Researcher: How does a nanobody grip a surface where greasy side chains lie among charged groups and glycine backbone, and where every polar group it covers has to give up water? That is the problem posed by this site on a MoaD/ThiS family protein from a Phycisphaerae bacterium.

The target sequence is: MGSRPAAARPRERASSESTRRERTLGAVQIRVLIFGGAAALAGARSVTVEVDPPRCDLVLDALGRTLPALRPQLASARLAVNHEFAAFDRPISPEDEVALIAMVSGG

The starting nanobody is: QVQLVESGGGLVQPGGRLRLSCAASGFTGSPSFMQWYRQSPGTERELVAAILGKLGLTDYGDSVKGRFTISRDNAKTTVYLEMNSLKPEDTATYYCSALRRGTEYWGRGTQVTVSS

Here is the predicted structure of the unmutated complex.
């Protein structure tokens, strides 16, 4: 006599609610201006990347994924935040002025 | 009111020289990140030269390297483009641009025509 009541009928949870999953909580959109001649390689004067958390190293990583043509330049590139070179672990806010500096030549 | 005003364009023969100026006013502080772009009819704007004066950096489009020089005045309110050895292919409208606080500002442009 082993009756085990089936307590729960599976309610299909289907799936899900797929609503616009675009809301990525915690991730931040950072617009990056591309300094100088690297813009031609990128095909754009700026690009927006989404990063979590918003730090310079993660922005550089995202630039390499988003714009593969820049990868050789990214090996020696730095970000400038508010017109100063930024450490790779520097936090960024959405209001910051962010530019990619691909150090192709000092002059 | 933020303004960028280009001047110095004109008609010049091949092999000639011109100096373009871009006067910046209305910014809080002097803008450090400034650029020259150019555009011919039917083409996309292309980079000519860029300067980030706070870091002492310059860069140039491949087609103008060795012929054009970007610089700033001592008061850091005017950016210049010295254009040497001009060619018919340099004919374009030249625009000054500055980046400040996430916004790009553009001048109205100055025409350069290189023709015999």
């Amino acid at each position: 006599m082993g009756s085990r009541p089936a307590a729960a009928r599976p309610r299909e949870r289907a799936s899900s609610e797929s609503t616009r999953r675009e809301r990525t909580l915690g991730a931040v959109q950072i617009r990056v201006l591309i300094f100088g001649g690297a813009a031609a390689l990128a095909g754009a004067r700026s690009v927006t990347v989404e990063v979590d958390p918003p730090r310079c190293d993660l922005v550089l990583d995202a630039l390499g994924r988003t714009l593969p043509a820049l990868r050789p330049q990214l090996a020696s590139a730095r970000l400038a935040v508010n017109h100063e070179f930024a450490a790779f672990d520097r936090p960024i806010s959405p209001e910051d002025e962010v530019a990619l500096i691909a150090m192709v030549s000092g002059g | 009111q933020v303004q960028l005003v280009e001047s110095g364009g004109g008609l010049v023969q091949p092999g000639g020289r011109l100096r373009l100026s871009c006067a910046a006013s209305g910014f809080t502080g002097s803008p450090s990140f400034m650029q020259w772009y150019r555009q011919s009819p039917g083409t996309e704007r292309e980079l000519v030269a860029a300067i980030l004066g706070k870091l002492g950096l310059t860069d140039y489009g491949d087609s103008v390297k060795g012929r054009f020089t970007i610089s700033r005045d001592n008061a850091k309110t005017t950016v210049y483009l010295e254009m040497n050895s001009l060619k018919p292919e340099d004919t374009a409208t030249y625009y000054c641009s500055a980046l400040r606080r996430g916004t790009e500002y553009w001048g109205r442009g100055t025409q350069v025509t290189v023709s015999s």

Modeller: All structures and binding effects here are predicted, and none is measured. Numbering runs sequentially along each chain, without an antibody scheme. In the starting model, the binder's CDR2 covers target F35, F85 and I101, CDR1 meets target F35 and H83, and CDR3 reaches target L33, R45 and E97. Each variant is built on the best design so far and compared with it.

Researcher: What does D59E do in the binder's CDR2?

Modeller: Computed binding goes down, so the starting design stays. Binder D59 lies against target G36 and hydrogen-bonds to the backbone of target G37. Glutamate keeps the charge but adds a methylene, and the variant has no reliable pose. The longer reach may misplace the carboxylate.

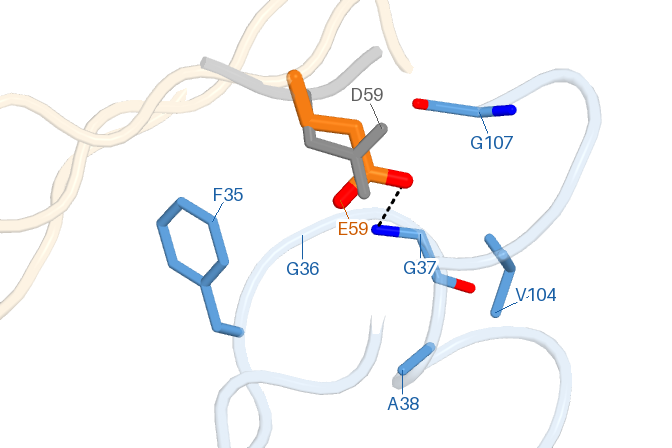
D59E near target F35, G36 and G37, with the old side chain gray, the new one orange and target residues blue. The close-ups each come from a single predicted structure, whose polar contacts are dashed; the description keeps to bonds found in a majority of the models.

Researcher: And D59G at the same position?

Modeller: The modelled interaction again gets weaker, with no dependable placement, and D59 stays. Glycine has no side chain to accept a hydrogen bond from target G37. Both results suggest that the loop suits an acceptor at aspartate's length.

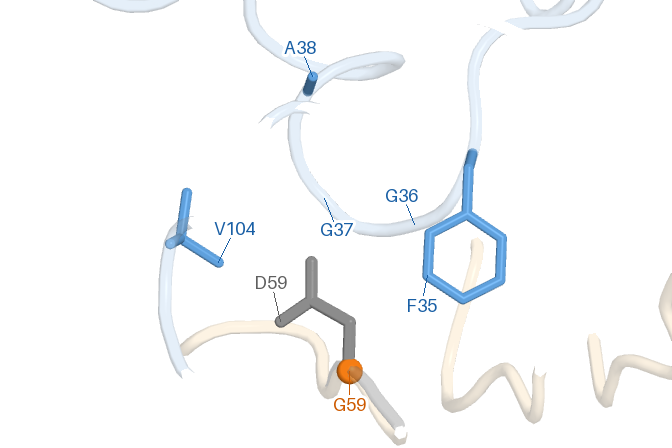
D59G laid onto the earlier design's pose, near target F35, G36 and G37.

Researcher: What about F33E in CDR1?

Modeller: It is expected to enhance affinity greatly, and becomes the best design so far. Binder F33 rests on target F35 and A99. The glutamate packs against target L33 and F35 and hydrogen-bonds to the backbone of target G36. Plausibly its methylenes preserve some packing while its tip satisfies a backbone NH, which phenylalanine cannot do.

Elsewhere, binder L52 gains target I101 and binder S97 hydrogen-bonds to target R45. Binder S32 leaves target H83, and binder R101 and G102 lose backbone hydrogen bonds to target E97 and R31, respectively.

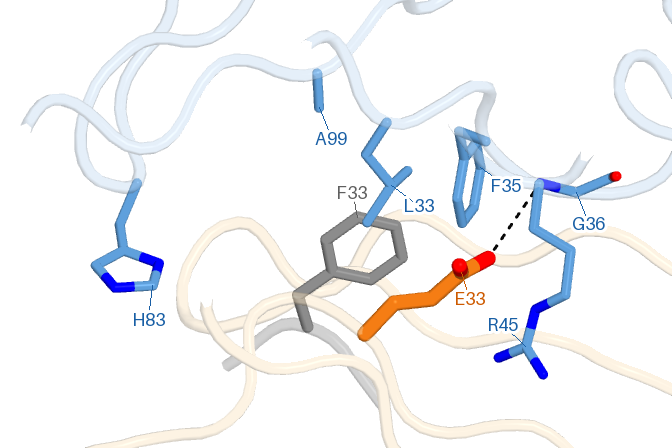
F33E with target L33, F35, G36 and R45.

Researcher: How does E33Y compare?

Modeller: Computed binding drops steeply, and E33 is kept. The variant finds no convincing pose. Tyrosine can hydrogen-bond, but its bulky, neutral ring probably cannot reproduce the way glutamate meets the backbone of target G36.

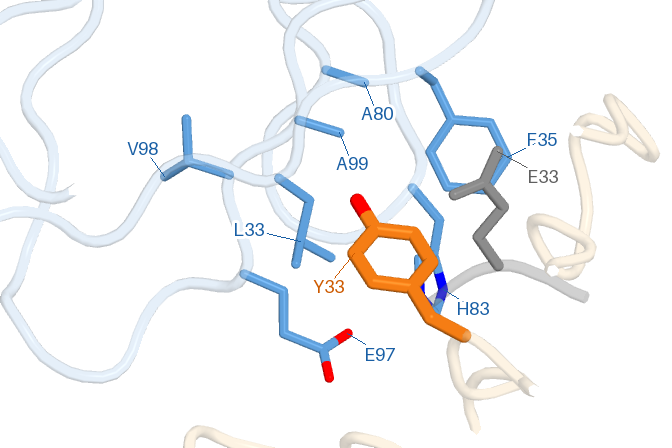
E33Y with target L33, F35 and A99.

Researcher: What happens with E104P in CDR3?

Modeller: The modelled interaction is about as strong as before, and the edit is not adopted. Binder E104 forms a salt bridge with target R45, which proline only grazes. Meanwhile, binder R101 gains a backbone hydrogen bond to target R31. That may compensate, or the salt bridge may contribute little.

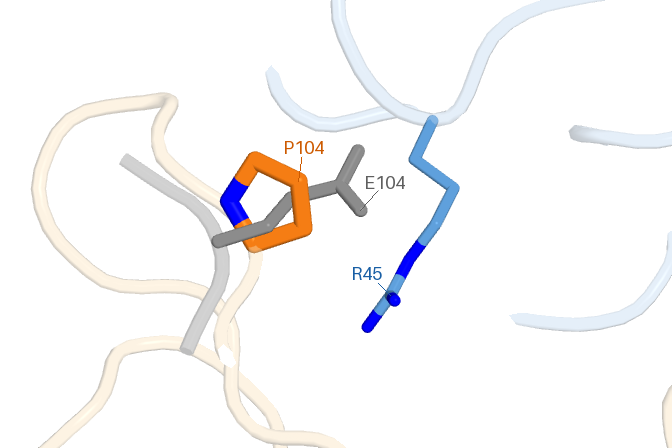
E104P beside target R45.

Researcher: And S32Q in CDR1?

Modeller: Computed binding goes up substantially, so Q32 joins E33 in the best design so far. Binder S32 hydrogen-bonds to target E97. Glutamine instead lies against target L33 and hydrogen-bonds to the backbone of target V98. Its extra length seems to bring an amide to the strand while adding nonpolar contact.

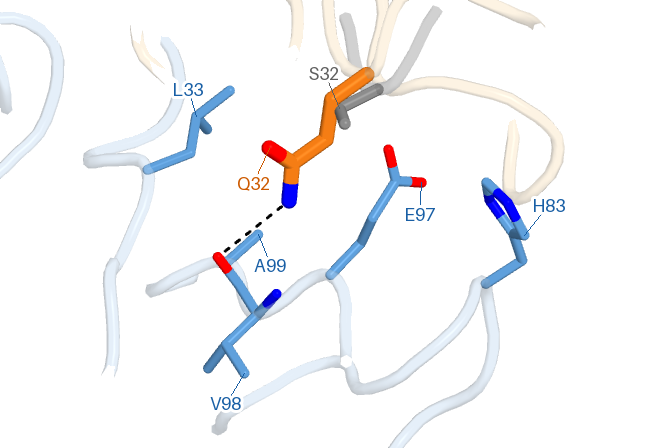
S32Q with target L33, E97 and V98.

Researcher: What does L99F do in CDR3?

Modeller: It is expected to enhance affinity and is carried forward. Binder L99 touches target L33 and R45, and phenylalanine keeps these while extending to target S46. A broad ring may cover the leucine and the flat arginine group more fully. Binder Q32 and R101 also gain packing against target E97, and the backbone of binder K54 hydrogen-bonds to target H83, so the benefit may be spread out.

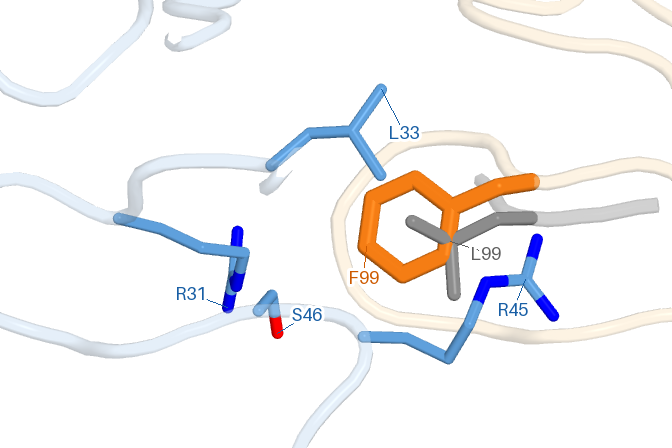
L99F with target L33, R45 and S46.

Researcher: What about L52T in CDR2?

Modeller: The modelled interaction gets much weaker, and leucine stays. Binder L52 sits against target F35 and I101, whereas the threonine variant cannot be placed with confidence. A shorter, polar side chain probably leaves this hydrophobic patch poorly covered.

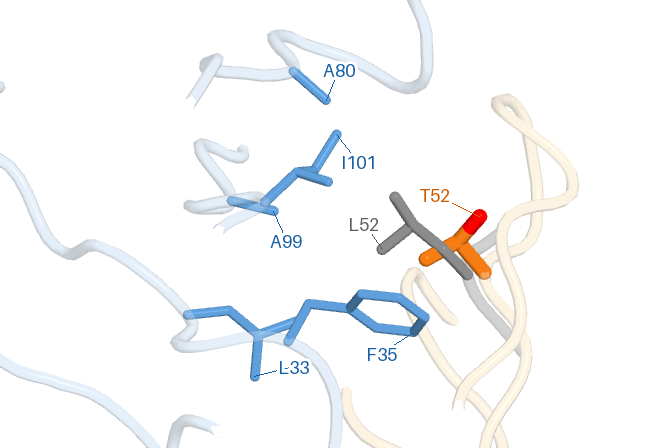
L52T laid onto the earlier design's pose, near target F35 and I101.

Researcher: And its neighbour, with I51V?

Modeller: Computed binding holds about level, and I51 remains. Isoleucine and valine both just brush target F35, so the missing methyl group probably has little to do at the interface.

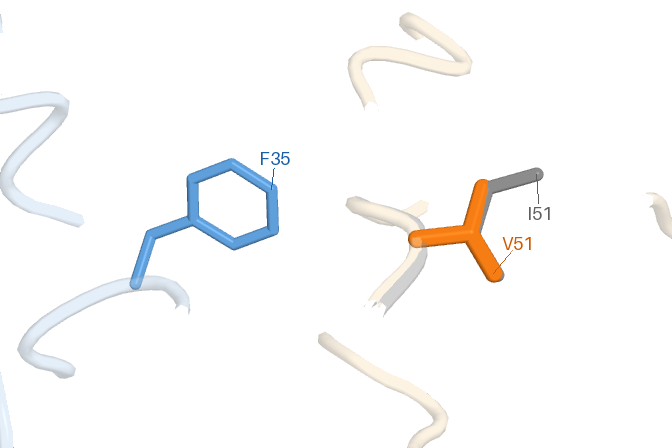
I51V near target F35.

Researcher: How does Q32T fare?

Modeller: This edit is expected to reduce affinity, so Q32 stays. Threonine still packs against target L33, but hydrogen-bonds to target E97 in place of the V98 backbone. Binder R101 also loses its packing against target E97. Like serine, threonine appears too short to reach the strand as glutamine does.

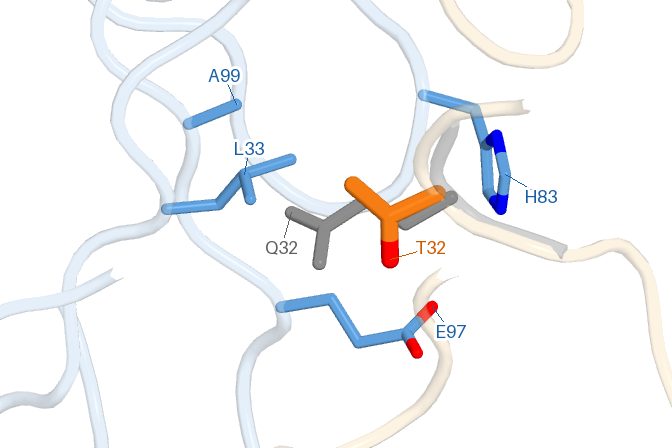
Q32T near target L33 and E97, with the old binder laid onto the new pose.

Researcher: What does T28K do, earlier in CDR1?

Modeller: No real change in affinity is expected, and the edit is left out. Neither threonine nor lysine makes lasting contact with the target, so the added charge presumably stays in water.

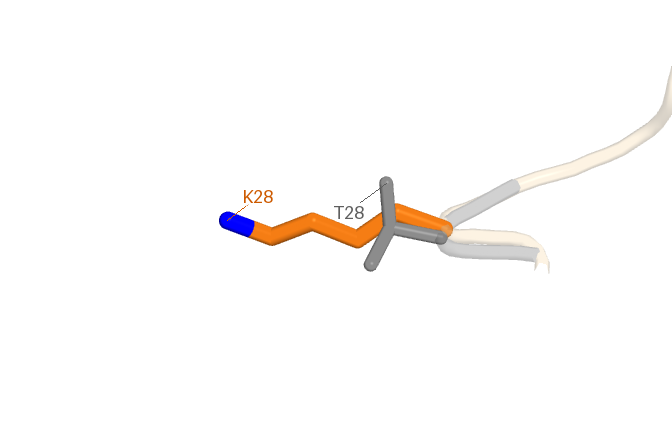
T28K, with no target residue close enough to be drawn.

Researcher: What about E33H?

Modeller: Computed binding falls sharply, and glutamate is retained. In the best design so far, binder E33 makes a salt bridge with target R45 as well as its bond to the G36 backbone. The histidine variant has no trustworthy pose. Histidine is polar, but lacks the negative charge and flexible reach that seem to suit this spot.

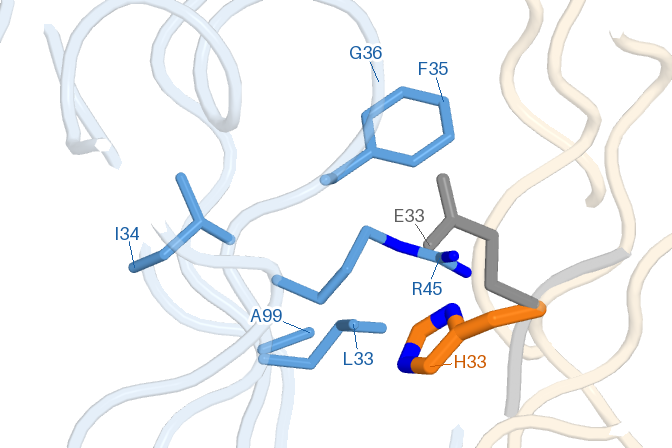
E33H laid onto the earlier design's pose, near target F35, G36 and R45.

Researcher: And D59I in CDR2?

Modeller: The modelled interaction becomes far weaker, so D59 stays. Aspartate now packs against target F35 and M103 while bonding to the G37 backbone. With isoleucine the nanobody adopts a different pose, putting this residue against target A80, H83, F85 and I101. Those contacts belong to a less favorable arrangement, perhaps because isoleucine cannot supply the backbone anchor.

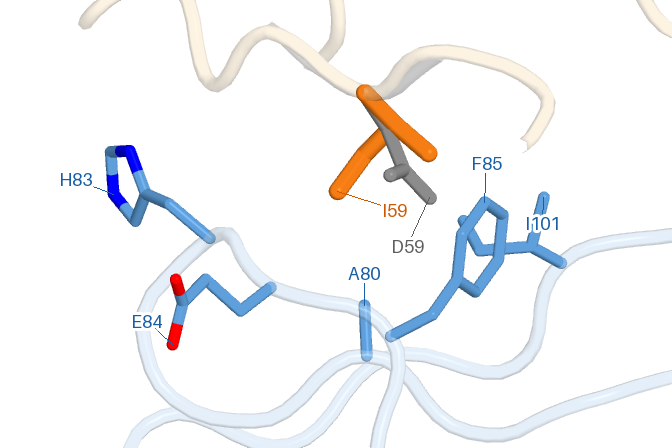
D59I near target A80, H83, F85 and I101, with the old binder laid onto the new pose.

Researcher: What does S97Y do at the base of CDR3?

Modeller: It is expected to reduce affinity severely and is discarded. Binder S97 now only skims target R45, yet the tyrosine variant has no well-defined pose. So light a contact does not explain the loss, though the large ring might crowd the interface or the binder's own side chains.

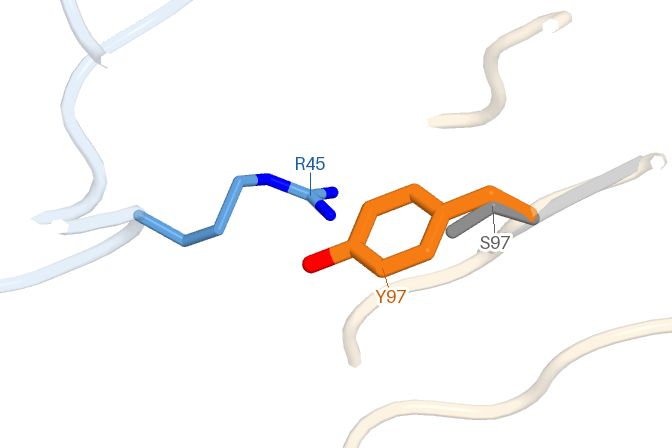
S97Y laid onto the earlier design's pose, beside target R45.

Researcher: How about Q32G?

Modeller: Computed binding goes down a long way, and Q32 is kept. Glycine gives up the packing against target L33 and E97 and the bond to the V98 backbone, and merely brushes target H83. Binder E33 loses its salt bridge with target R45, and binder K54 its backbone bond to target H83. Binder Y37 picks up target R45 and binder R100 meets target E97, without making up the difference. Glutamine may therefore help position its neighbours too.

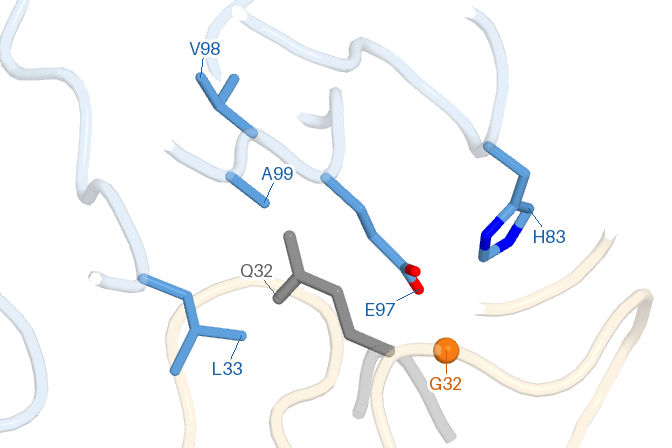
Q32G with target L33, H83, E97 and V98.

Researcher: And E33L?

Modeller: The modelled interaction weakens greatly, with no credible pose, and E33 remains. Leucine could in principle pack against target L33 and F35, but can neither hydrogen-bond to target G36 nor pair with target R45. Taken with phenylalanine, tyrosine and histidine, this suggests that the carboxylate is what matters.

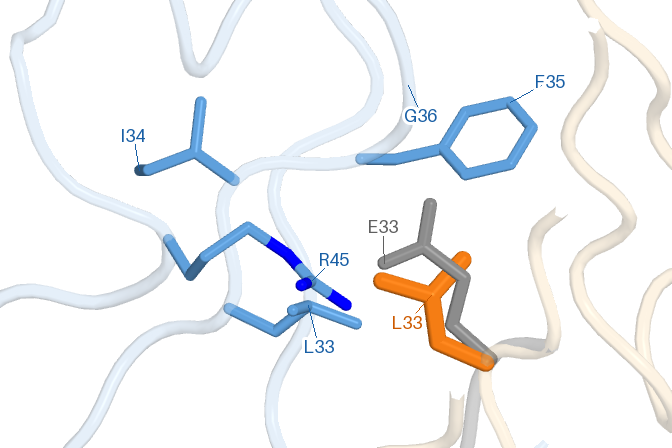
E33L laid onto the earlier design's pose, near target L33, F35, G36 and R45.

Researcher: What happens with L55I in CDR2?

Modeller: Computed binding is essentially unchanged, and L55 stays. Both isomers lie against target H83, E84 and F85, so this surface seems to accept either branching pattern.

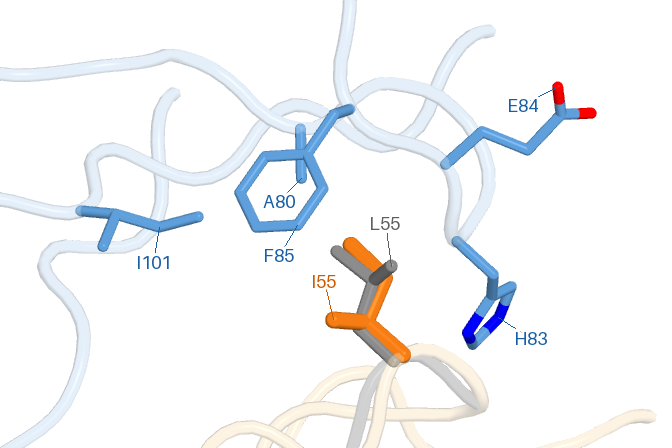
L55I with target H83, E84 and F85.

Researcher: And S30A in CDR1?

Modeller: Affinity is expected to stay about the same, so the edit is not taken up. Serine grazes target H83, and alanine grazes target H83 and E97. The hydroxyl appears to add little here.

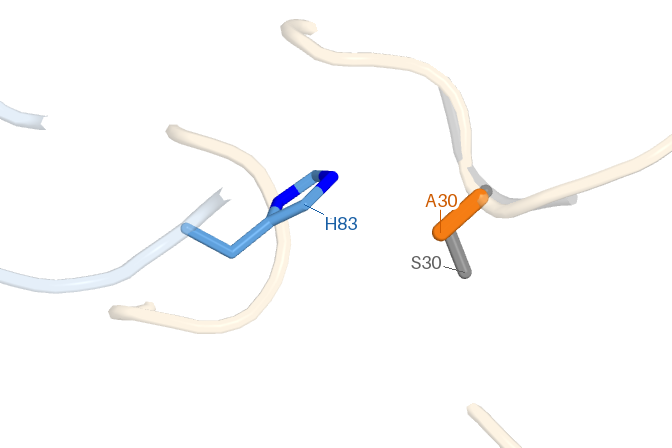
S30A near target H83.

Researcher: Which design is best overall?

Modeller: The one carrying S32Q, F33E and L99F. Its computed binding is far stronger than that of the starting nanobody, and its interface is predicted with confidence.

Its sequence is: QVQLVESGGGLVQPGGRLRLSCAASGFTGSPQEMQWYRQSPGTERELVAAILGKLGLTDYGDSVKGRFTISRDNAKTTVYLEMNSLKPEDTATYYCSAFRRGTEYWGRGTQVTVSS

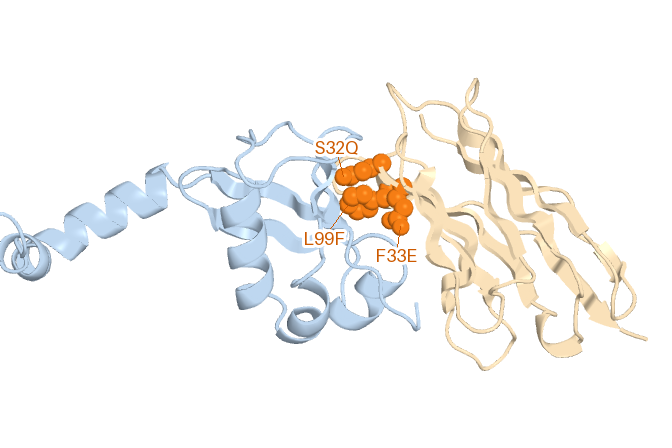
The whole final complex, with the target pale blue, the binder pale orange and side chains that differ from the start as orange spheres.

Researcher: So what does this target want from a binder?

Modeller: The predictions favor hydrophobic cover held in place by side chains that reach the target's backbone. On the binder, that means glutamine at 32 for target V98, glutamate at 33 for target G36 and nearby R45, and aspartate at 59 for target G37. Leucine at binder position 52 covers target F35 and I101, alongside binder L57, which no variant tests. Phenylalanine at binder position 99 spans target L33, R45 and S46, and either leucine or isoleucine at 55 suits target H83 to F85.

The predictions disfavor shortening binder residue 32, putting a ring or leucine at 33, changing the length or chemistry of D59, making 52 small and polar, or placing tyrosine at 97. Binder positions 28, 30, 51 and 104 tolerate the edits tried, with no clear computed gain.